Client: The target is the bacterial ribosomal silencing factor RsfS: MLMNDNPKKPVDGTPTTESTDEVAGPTASNEDLARAAVDETSEHLGSDIVLLDTRGISSFADFFVIVSGETDRHIESMADDISRRVRAMGVHITHREGSGRGGWVLLDFTGFVVHLFTREQRVRYGLEQLWSRATEIVRVQ

The starting antibody Fv, with its heavy chain (HC) and light chain (LC) each numbered sequentially, is: VH: EVQLVESGGGLVQPGGSLRLSCAASGFTFSSYRMNWVRQAPGKGLEWVSWINSDGSSTYYADSVKGRFTISRDNAKNSLSLQMNSLRDEDTAVYYCARPRENSPFGGMDVWGQGTTVTVSS VL: DIQMTQSPSSVSASVGDRVTITCRASQGIYLALAWYQQKPGKAPKFLIYAADHLQSGVPSRFSGSGSGTDFTLTISSLQPEDFATYYCLQSNFRPATFGGGTKVEIK

Here is the predicted structure of the unmutated complex.
């Protein structure tokens, strides 16, 4: 997947300085960005994908994406692809933590966070149970 | 170097007010939620207040709710704590602290040196 | 509010000793637990996140373990610079809460 390699100067609701054939749009919302991350993981065969709305529940982000990967390499590949896709939508990662080898990778994009787990580590971390009161926006098996 | 520096502490009478500041540098301040944590003399750490990255949402410990106001100015990389109606039990060292990441697993990885607030008659 | 109960409140130990500090959450918090070291007059120093992940630059003699409600910080061979007070933190549930602290003292 290729995203725009020359990011325009997007600002909240402000048109870009580009005056030619491209139509400048508003900055994608955190929900839109999180849904794009869901799409990316689904396209790359991530499993048990969940998007949670944690507004009013979590002090950490408005949305959480949780996905299982098959192998260390699969998790790392999805993490790289998600980061690239979100960057192409104008948002840079704030923090990346963990590794596929450790069975947990966190991608922190400020307004939403992506957690990639092996199945075993997903159970140990229990993030879904910690936020069992959150609204589940999307689930893809 | 990631750094947080608090200022504005001092001696104040009960019922008085103080405004604490925290200057942030070395990181993209506007991407981070921020915390105030305090420590009374000889006591443990107590979380005081939290503010999200754009300042639109705040949360307070019950002990300070209604008296303290957390705010931020992302253009100046500055976090503030307005403390009103101060009480003897508000005497503490006040720290600003940055979370490691936006998850429950990361804790607060960067702390300032603290600023001392003393409330006494 | 989630109560974080640390024990012991203090421990006397010698250089080279193995020291174990416990932290119990009043509700299950899975792996959402951090550990801090604090010396007098200093800000807390971050040691461990996600219950068992060492922060960069923290000596390997420190380790964390546990999940759910019961957590342990272990110093495998105490060094002179390790005499300090140690705190656990949960920050998933509002308000964020610290344990009461465990002071590690020279025997």
């Amino acid at each position: 997947m290729l995203m725009n390699d020359n990011p325009k100067k997007p600002v909240d609701g402000t048109p870009t300085t580009e005056s030619t054939d491209e139509v400048a749009g508003p900055t994608a919302s955190n929900e839109d960005l999180a849904r794009a991350a869901v799409d990316e993981t689904s396209e790359h065969l991530g499993s048990d994908i969940v998007l949670l709305d944690t507004r009013g529940i979590s002090s950490f982000a408005d949305f959480f994406v949780i996905v299982s990967g098959e192998t260390d390499r699969h998790i790392e590949s999805m993490a790289d692809d998600i980061s690239r896709r979100v960057r192409a939508m104008g948002v840079h990662i704030t923090h990346r933590e963990g590794s596929g080898r450790g069975g947990w990778v966190l991608l922190d994009f400020t307004g939403f966070v992506v957690h990639l787990f092996t199945r075993e580590q997903r159970v140990r971390y229990g993030l879904e149970q910690l936020w069992s009161r959150a609204t589940e926006i999307v689930r893809v098996q | 170097e990631v750094q947080l520096v608090e200022s504005g502490g001092g001696l104040v009478q009960p019922g008085g007010s103080l405004r604490l500041s925290c200057a942030a540098s070395g990181f993209t301040f506007s991407s981070y939620r921020m915390n105030w944590v305090r420590q009374a003399p000889g006591k443990g750490l107590e979380w005081v207040s939290w503010i999200n990255s754009d300042g639109s949402s705040t949360y307070y410990a019950d002990s300070v709710k209604g008296r303290f106001t957390i705010s931020r100015d992302n253009a100046k990389n500055s976090l503030s704590l307005q403390m009103n109606s101060l009480r003897d039990e508000d005497t503490a060292v006040y720290y600003c602290a940055r979370p490691r990441e936006n998850s429950p697993f990361g804790g607060m990885d960067v702390w300032g040196q603290g600023t001392t607030v003393t409330v006494s008659s | 509010d989630i109560q974080m109960t640390q024990s012991p409140s203090s421990v006397s130990a010698s250089v080279g000793d193995r020291v174990t500090i416990t932290c119990r959450a009043s509700q299950g918090i899975y792996l959402a637990l951090a550990w801090y070291q604090q010396k007098p007059g200093k800000a807390p120093k971050f040691l461990i996140y996600a219950a068992d992940h060492l922060q960069s630059g923290v000596p390997s003699r420190f380790s964390g373990s546990g999940s759910g409600t019961d957590f342990t910080l272990t110093i495998s061979s105490l060094q002179p610079e390790d005499f300090a007070t140690y705190y656990c933190l949960q920050s998933n549930f509002r308000p964020a809460t610290f344990g009461g602290g465990t002071k590690v003292e020279i025997k």

Consultant: All structures and binding changes here come from computed predictions of the interface, not from measurements.

Client: Would LC Y30N, in CDR-L1, be expected to bind less well than the starting design?

Consultant: Yes, much weaker binding is predicted. The tyrosine lies against target Y125, G126, Q129 and L130, and with asparagine no reliable complex emerges. The starting design may depend on the ring's broad contact, and it remains our baseline.

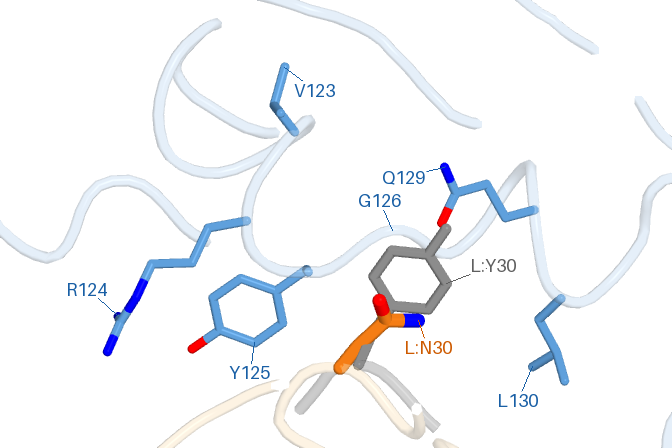
LC Y30N near target Y125, G126, Q129 and L130, with the old side chain gray, the new one orange and the target blue. These views use one predicted model apiece and draw its polar contacts as dashes; the text goes by what most predictions agree on, which may be fewer bonds.

Client: True or false: with HC R100L, in CDR-H3, predicted binding falls below the baseline.

Consultant: True, far below. The arginine forms a salt bridge with target E97 and a hydrogen bond with target H95. A leucine side chain can do neither, which may be why this variant cannot be confidently placed.

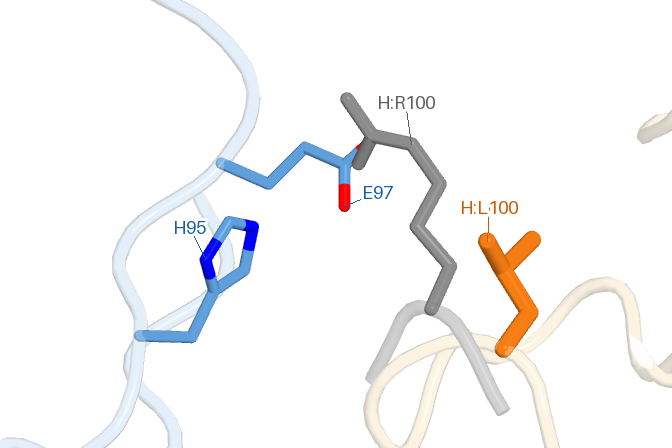
HC R100L beside target H95 and E97.

Client: What is the expected outcome of LC R94E, in CDR-L3?

Consultant: Probably unchanged binding. Glutamate keeps a hydrogen bond to target S59, but gives up arginine's packing there and its bond to the target S58 backbone. Those contacts seem dispensable, though with no gain the baseline stands.

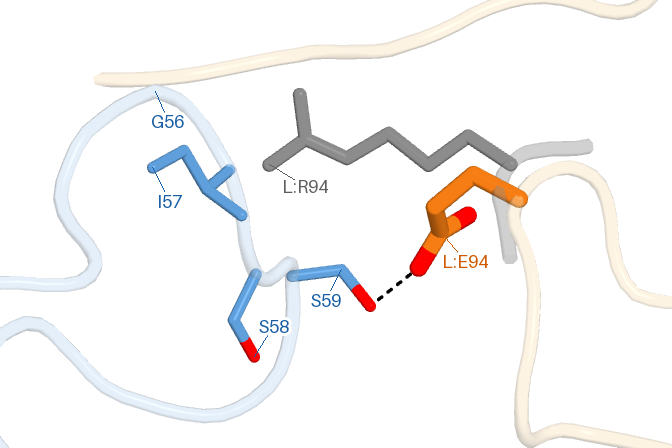
LC R94E beside target G56, I57, S58 and S59.

Client: Would weaker binding be expected from LC N92Y, in the same loop?

Consultant: No, comparable binding is predicted. Tyrosine still touches target L130, and trades a hydrogen bond to target W131 for bonds to the target backbone at G126 and L130. HC P104 and F105 lose some packing, perhaps cancelling any benefit. The swap is not kept.

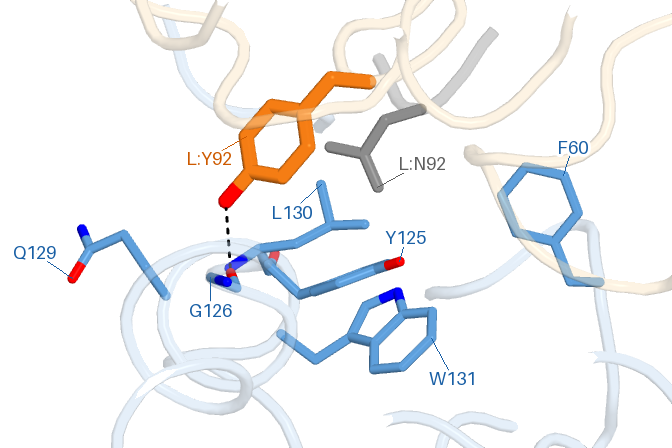
LC N92Y with target G126, L130 and W131.

Client: True or false: with LC N92V, the modelled antibody no longer binds as well as the baseline.

Consultant: False; it is predicted to bind better. Valine keeps the contact with target L130 and rests against target W131, where asparagine makes a hydrogen bond. A compact nonpolar side chain seems to suit these two hydrophobic residues. This becomes the baseline.

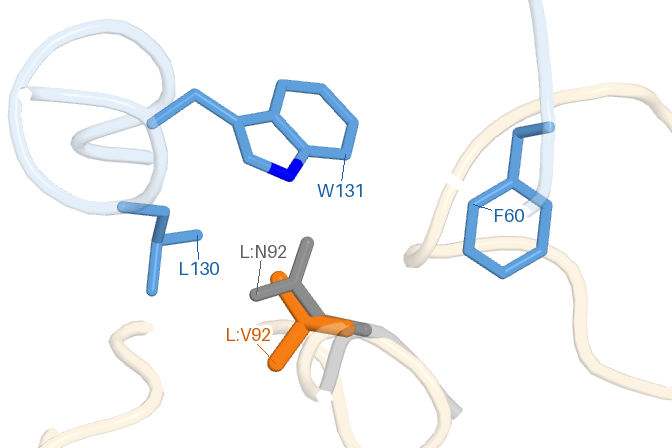
LC N92V with target F60, L130 and W131.

Client: What should we expect from the framework swap LC Y49M?

Consultant: Probably greatly diminished binding. Tyrosine touches target E97 and hydrogen-bonds to it. Methionine, lacking the hydroxyl, meets target W104 instead, while HC F105 loses its own contact with that tryptophan. Either loss could matter.

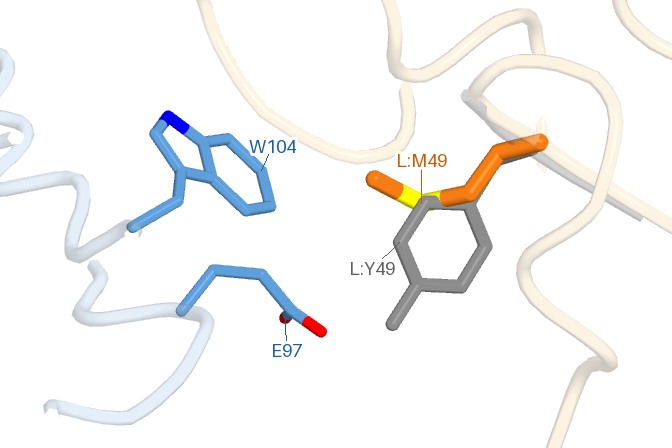
LC Y49M near target E97 and W104.

Client: With LC V92 in place, would LC Y30N be expected to weaken binding?

Consultant: No, better binding is now predicted. In place of the ring's packing alone, asparagine hydrogen-bonds to target Q129 and the backbone of target Y125 and G126, while still touching Y125 and L130. LC V92 also gains a backbone hydrogen bond to target W131. Only that valine separates this from the earlier LC Y30N variant, so the two positions appear coupled. The baseline now carries both swaps.

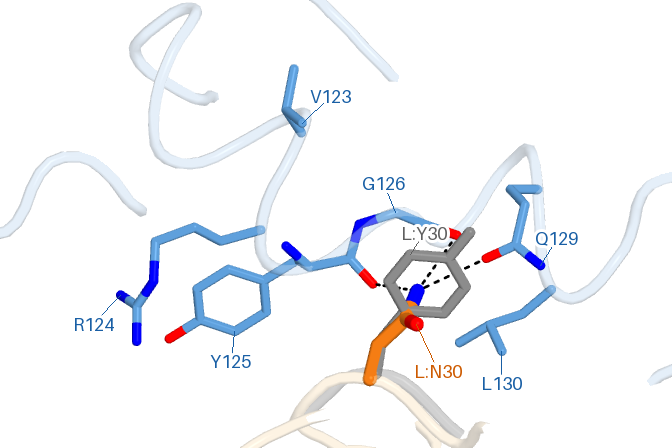
LC Y30N among target Y125, G126, Q129 and L130.

Client: True or false: LC N30L lowers predicted binding.

Consultant: True, and sharply. Leucine is close to asparagine in size, but its side chain cannot hydrogen-bond to target Y125, G126 or Q129. That may be why no dependable binding arrangement appears.

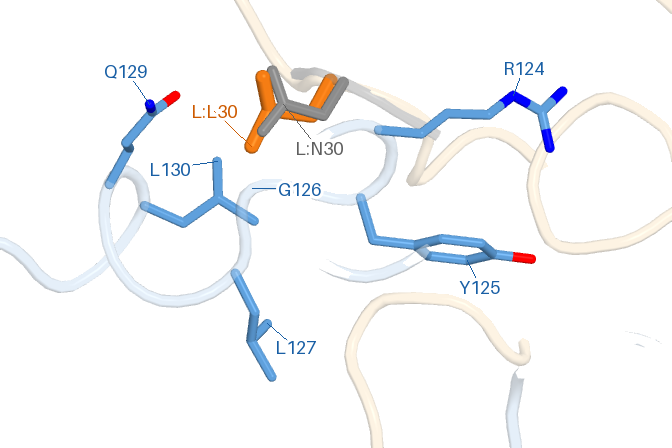
LC N30L near target Y125, G126, Q129 and L130.

Client: What is the expected outcome of HC F105L, in CDR-H3?

Consultant: Much weaker binding is predicted. Phenylalanine sits among target W104, H115, Y125 and L127. Leucine no longer reaches H115, and HC N102 loses contact with target F60. This largely aromatic patch seems to need the bigger, flat ring.

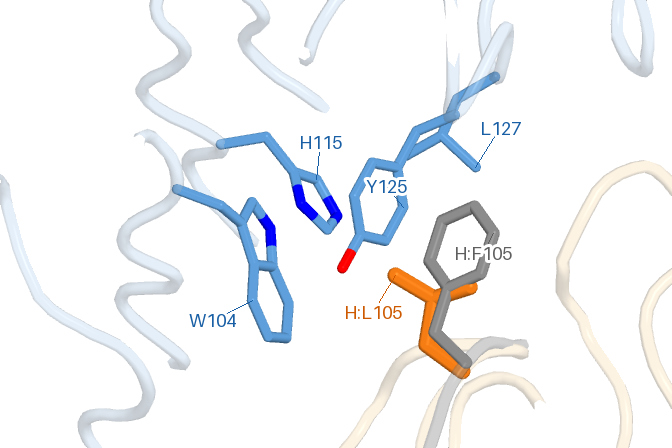
HC F105L among target W104, H115, Y125 and L127.

Client: Would the LC V92E variant be expected to bind less well than the baseline?

Consultant: Yes, far weaker binding is predicted. Valine's neighbours are target L130 and W131, and burying a charge against them is likely costly. There is no trustworthy bound structure to confirm that reading.

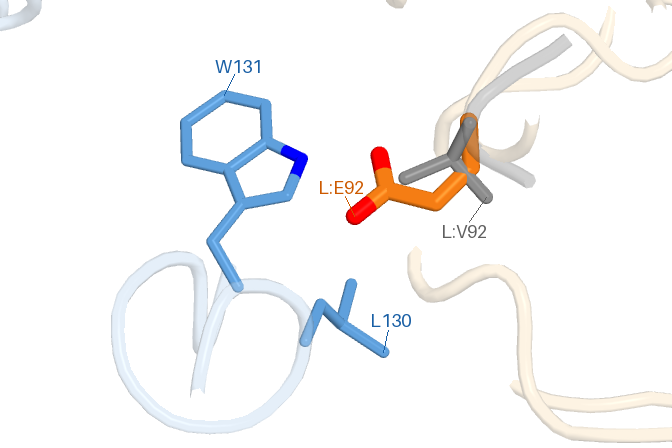
LC V92E beside target L130 and W131.

Client: True or false: with LC V92W, predicted binding falls short of the baseline.

Consultant: True, by a wide margin. Tryptophan contacts target G126, L127 and L130, but loses both the packing and the backbone bond with target W131. LC N30 also loses its bond to target G126 and its packing against target Y125. The extra bulk apparently disturbs both positions.

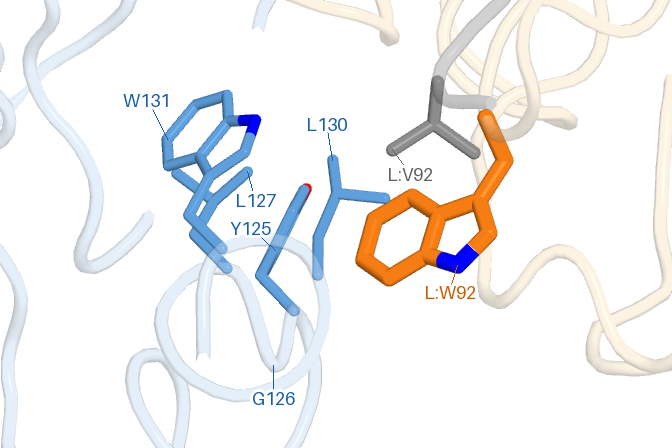
LC V92W with target G126, L127, L130 and W131.

Client: What outcome is expected for LC N30F?

Consultant: Probably diminished binding. The ring covers target Y125, G126, Q129 and L130, as the original tyrosine does, but asparagine's hydrogen bonds disappear, as does the bond from LC V92 to target W131. Broad packing may partly compensate, since the drop is milder than with leucine.

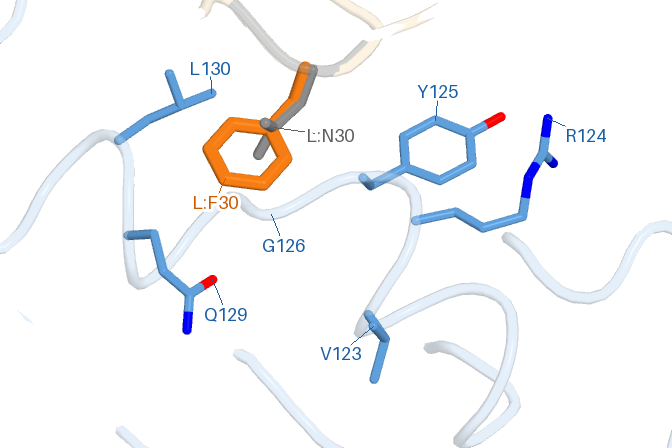
LC N30F near target Y125, G126, Q129 and L130.

Client: Would a loss of binding be expected from LC H53I, in CDR-L2?

Consultant: Yes, weaker binding is predicted. Histidine only grazes target W104 and Y125, and isoleucine just brushes Y125. The antibody shifts, with HC R33 switching its salt bridge from target D62 to D108. The local contacts do not explain the drop.

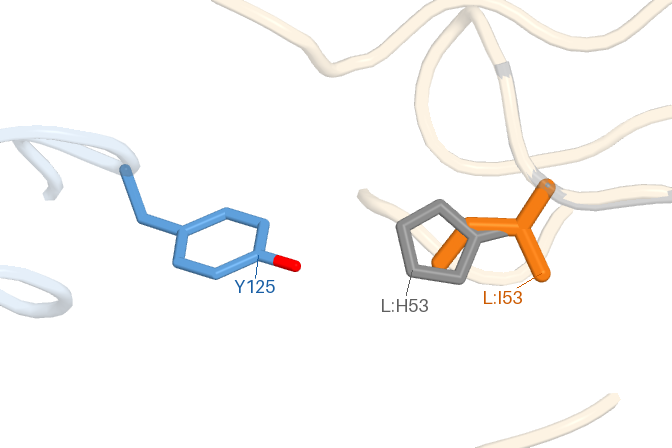
LC H53I near target Y125, with the old binder laid onto the new pose.

Client: True or false: LC L31R, in CDR-L1, is predicted to bind less well than the baseline.

Consultant: True, it is expected to bind far less well. Leucine rests against target R124 and Y125, whereas arginine brings its positive charge close to that of R124. Repulsion plausibly drives the accompanying shift in the antibody's position.

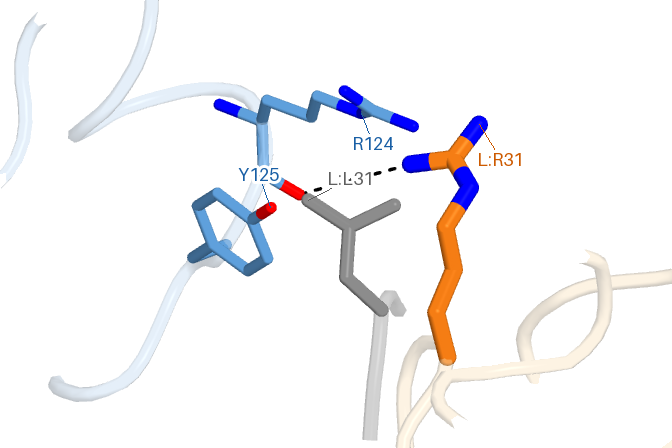
LC L31R beside target R124 and Y125.

Client: What is the expected effect of HC W50Y, in CDR-H2?

Consultant: Probably reduced binding. Both rings touch target S59 and hydrogen-bond to it, tyrosine to its backbone. The cost may lie in the other chain, where LC V92 loses its hold on target W131 and LC R94 its bond to the target S58 backbone.

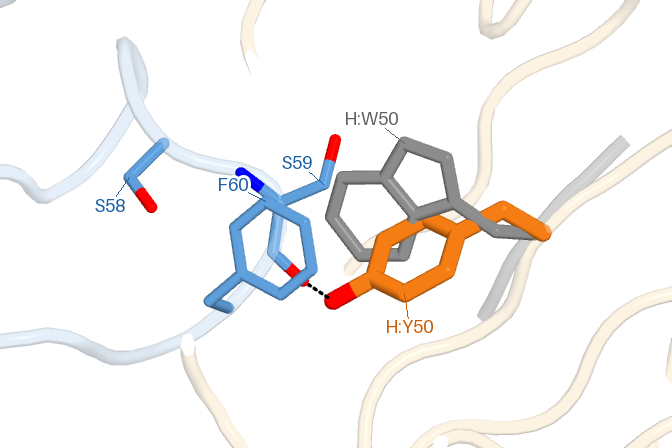
HC W50Y with target S58, S59 and F60.

Client: Would LC I29M, in CDR-L1, be expected to bind less well than the baseline?

Consultant: Yes, its modelled binding is weaker. Either residue makes only glancing contact with target L130, yet the antibody moves and HC W50 loses its hydrogen bond to target S59. Isoleucine may support the loop's shape, but the direct contacts give no explanation.

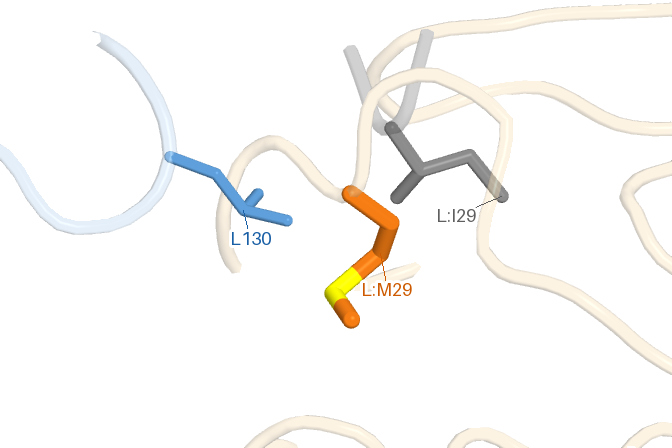
LC I29M near target L130.

Client: True or false: with HC E101H, in CDR-H3, modelled binding is poorer than the baseline's.

Consultant: False; predicted binding improves. Histidine keeps glutamate's contacts with target H95 and L106 and also lies against target D108. Removing a negative charge near that aspartate probably helps. Nearby, HC S103 gains a hydrogen bond to target H115, and HC N102 moves its packing from target F60 to A61. The swap joins the baseline.

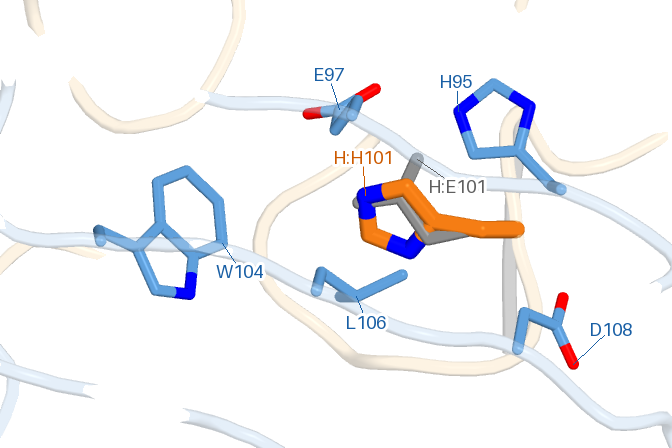
HC E101H among target H95, E97, L106 and D108.

Client: Which design is best overall?

Consultant: The one combining LC N92V, LC Y30N and HC E101H. It has a confidently modelled interface and is predicted to bind far better than the start. Its sequence is: VH: EVQLVESGGGLVQPGGSLRLSCAASGFTFSSYRMNWVRQAPGKGLEWVSWINSDGSSTYYADSVKGRFTISRDNAKNSLSLQMNSLRDEDTAVYYCARPRHNSPFGGMDVWGQGTTVTVSS VL: DIQMTQSPSSVSASVGDRVTITCRASQGINLALAWYQQKPGKAPKFLIYAADHLQSGVPSRFSGSGSGTDFTLTISSLQPEDFATYYCLQSVFRPATFGGGTKVEIK

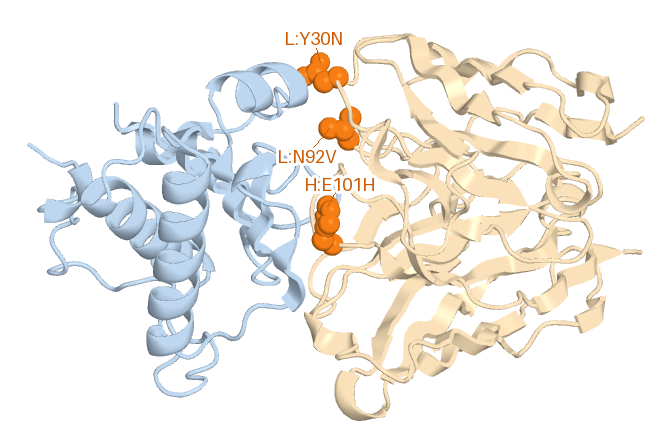
The final complex, with the target pale blue, the binder pale orange and side chains that differ from the start as orange spheres.

Client: So what does RsfS want from a binder?

Consultant: In CDR-H3, the predictions favor a positive HC R100 against target E97, an aromatic HC F105 among target W104, H115, Y125 and L127, and histidine over glutamate at HC 101, beside target D108.

In the light chain, they favor a small hydrophobic LC V92 against target L130 and W131, paired with a polar LC N30 that bonds to target Y125, G126 and Q129. That asparagine is harmful alongside the original LC N92, so a rejected swap can deserve another look once its surroundings change.

They also favor keeping HC W50 beside target S59, and LC L31 and Y49, along with LC I29 and H53 despite their faint contacts. LC 94 looks more tolerant, at least of glutamate in the starting design. They argue against a positive charge next to target R124, an acidic or very bulky residue at LC 92, and nonpolar replacements for the hydrogen-bonding side chains of HC R100, LC N30 and LC Y49.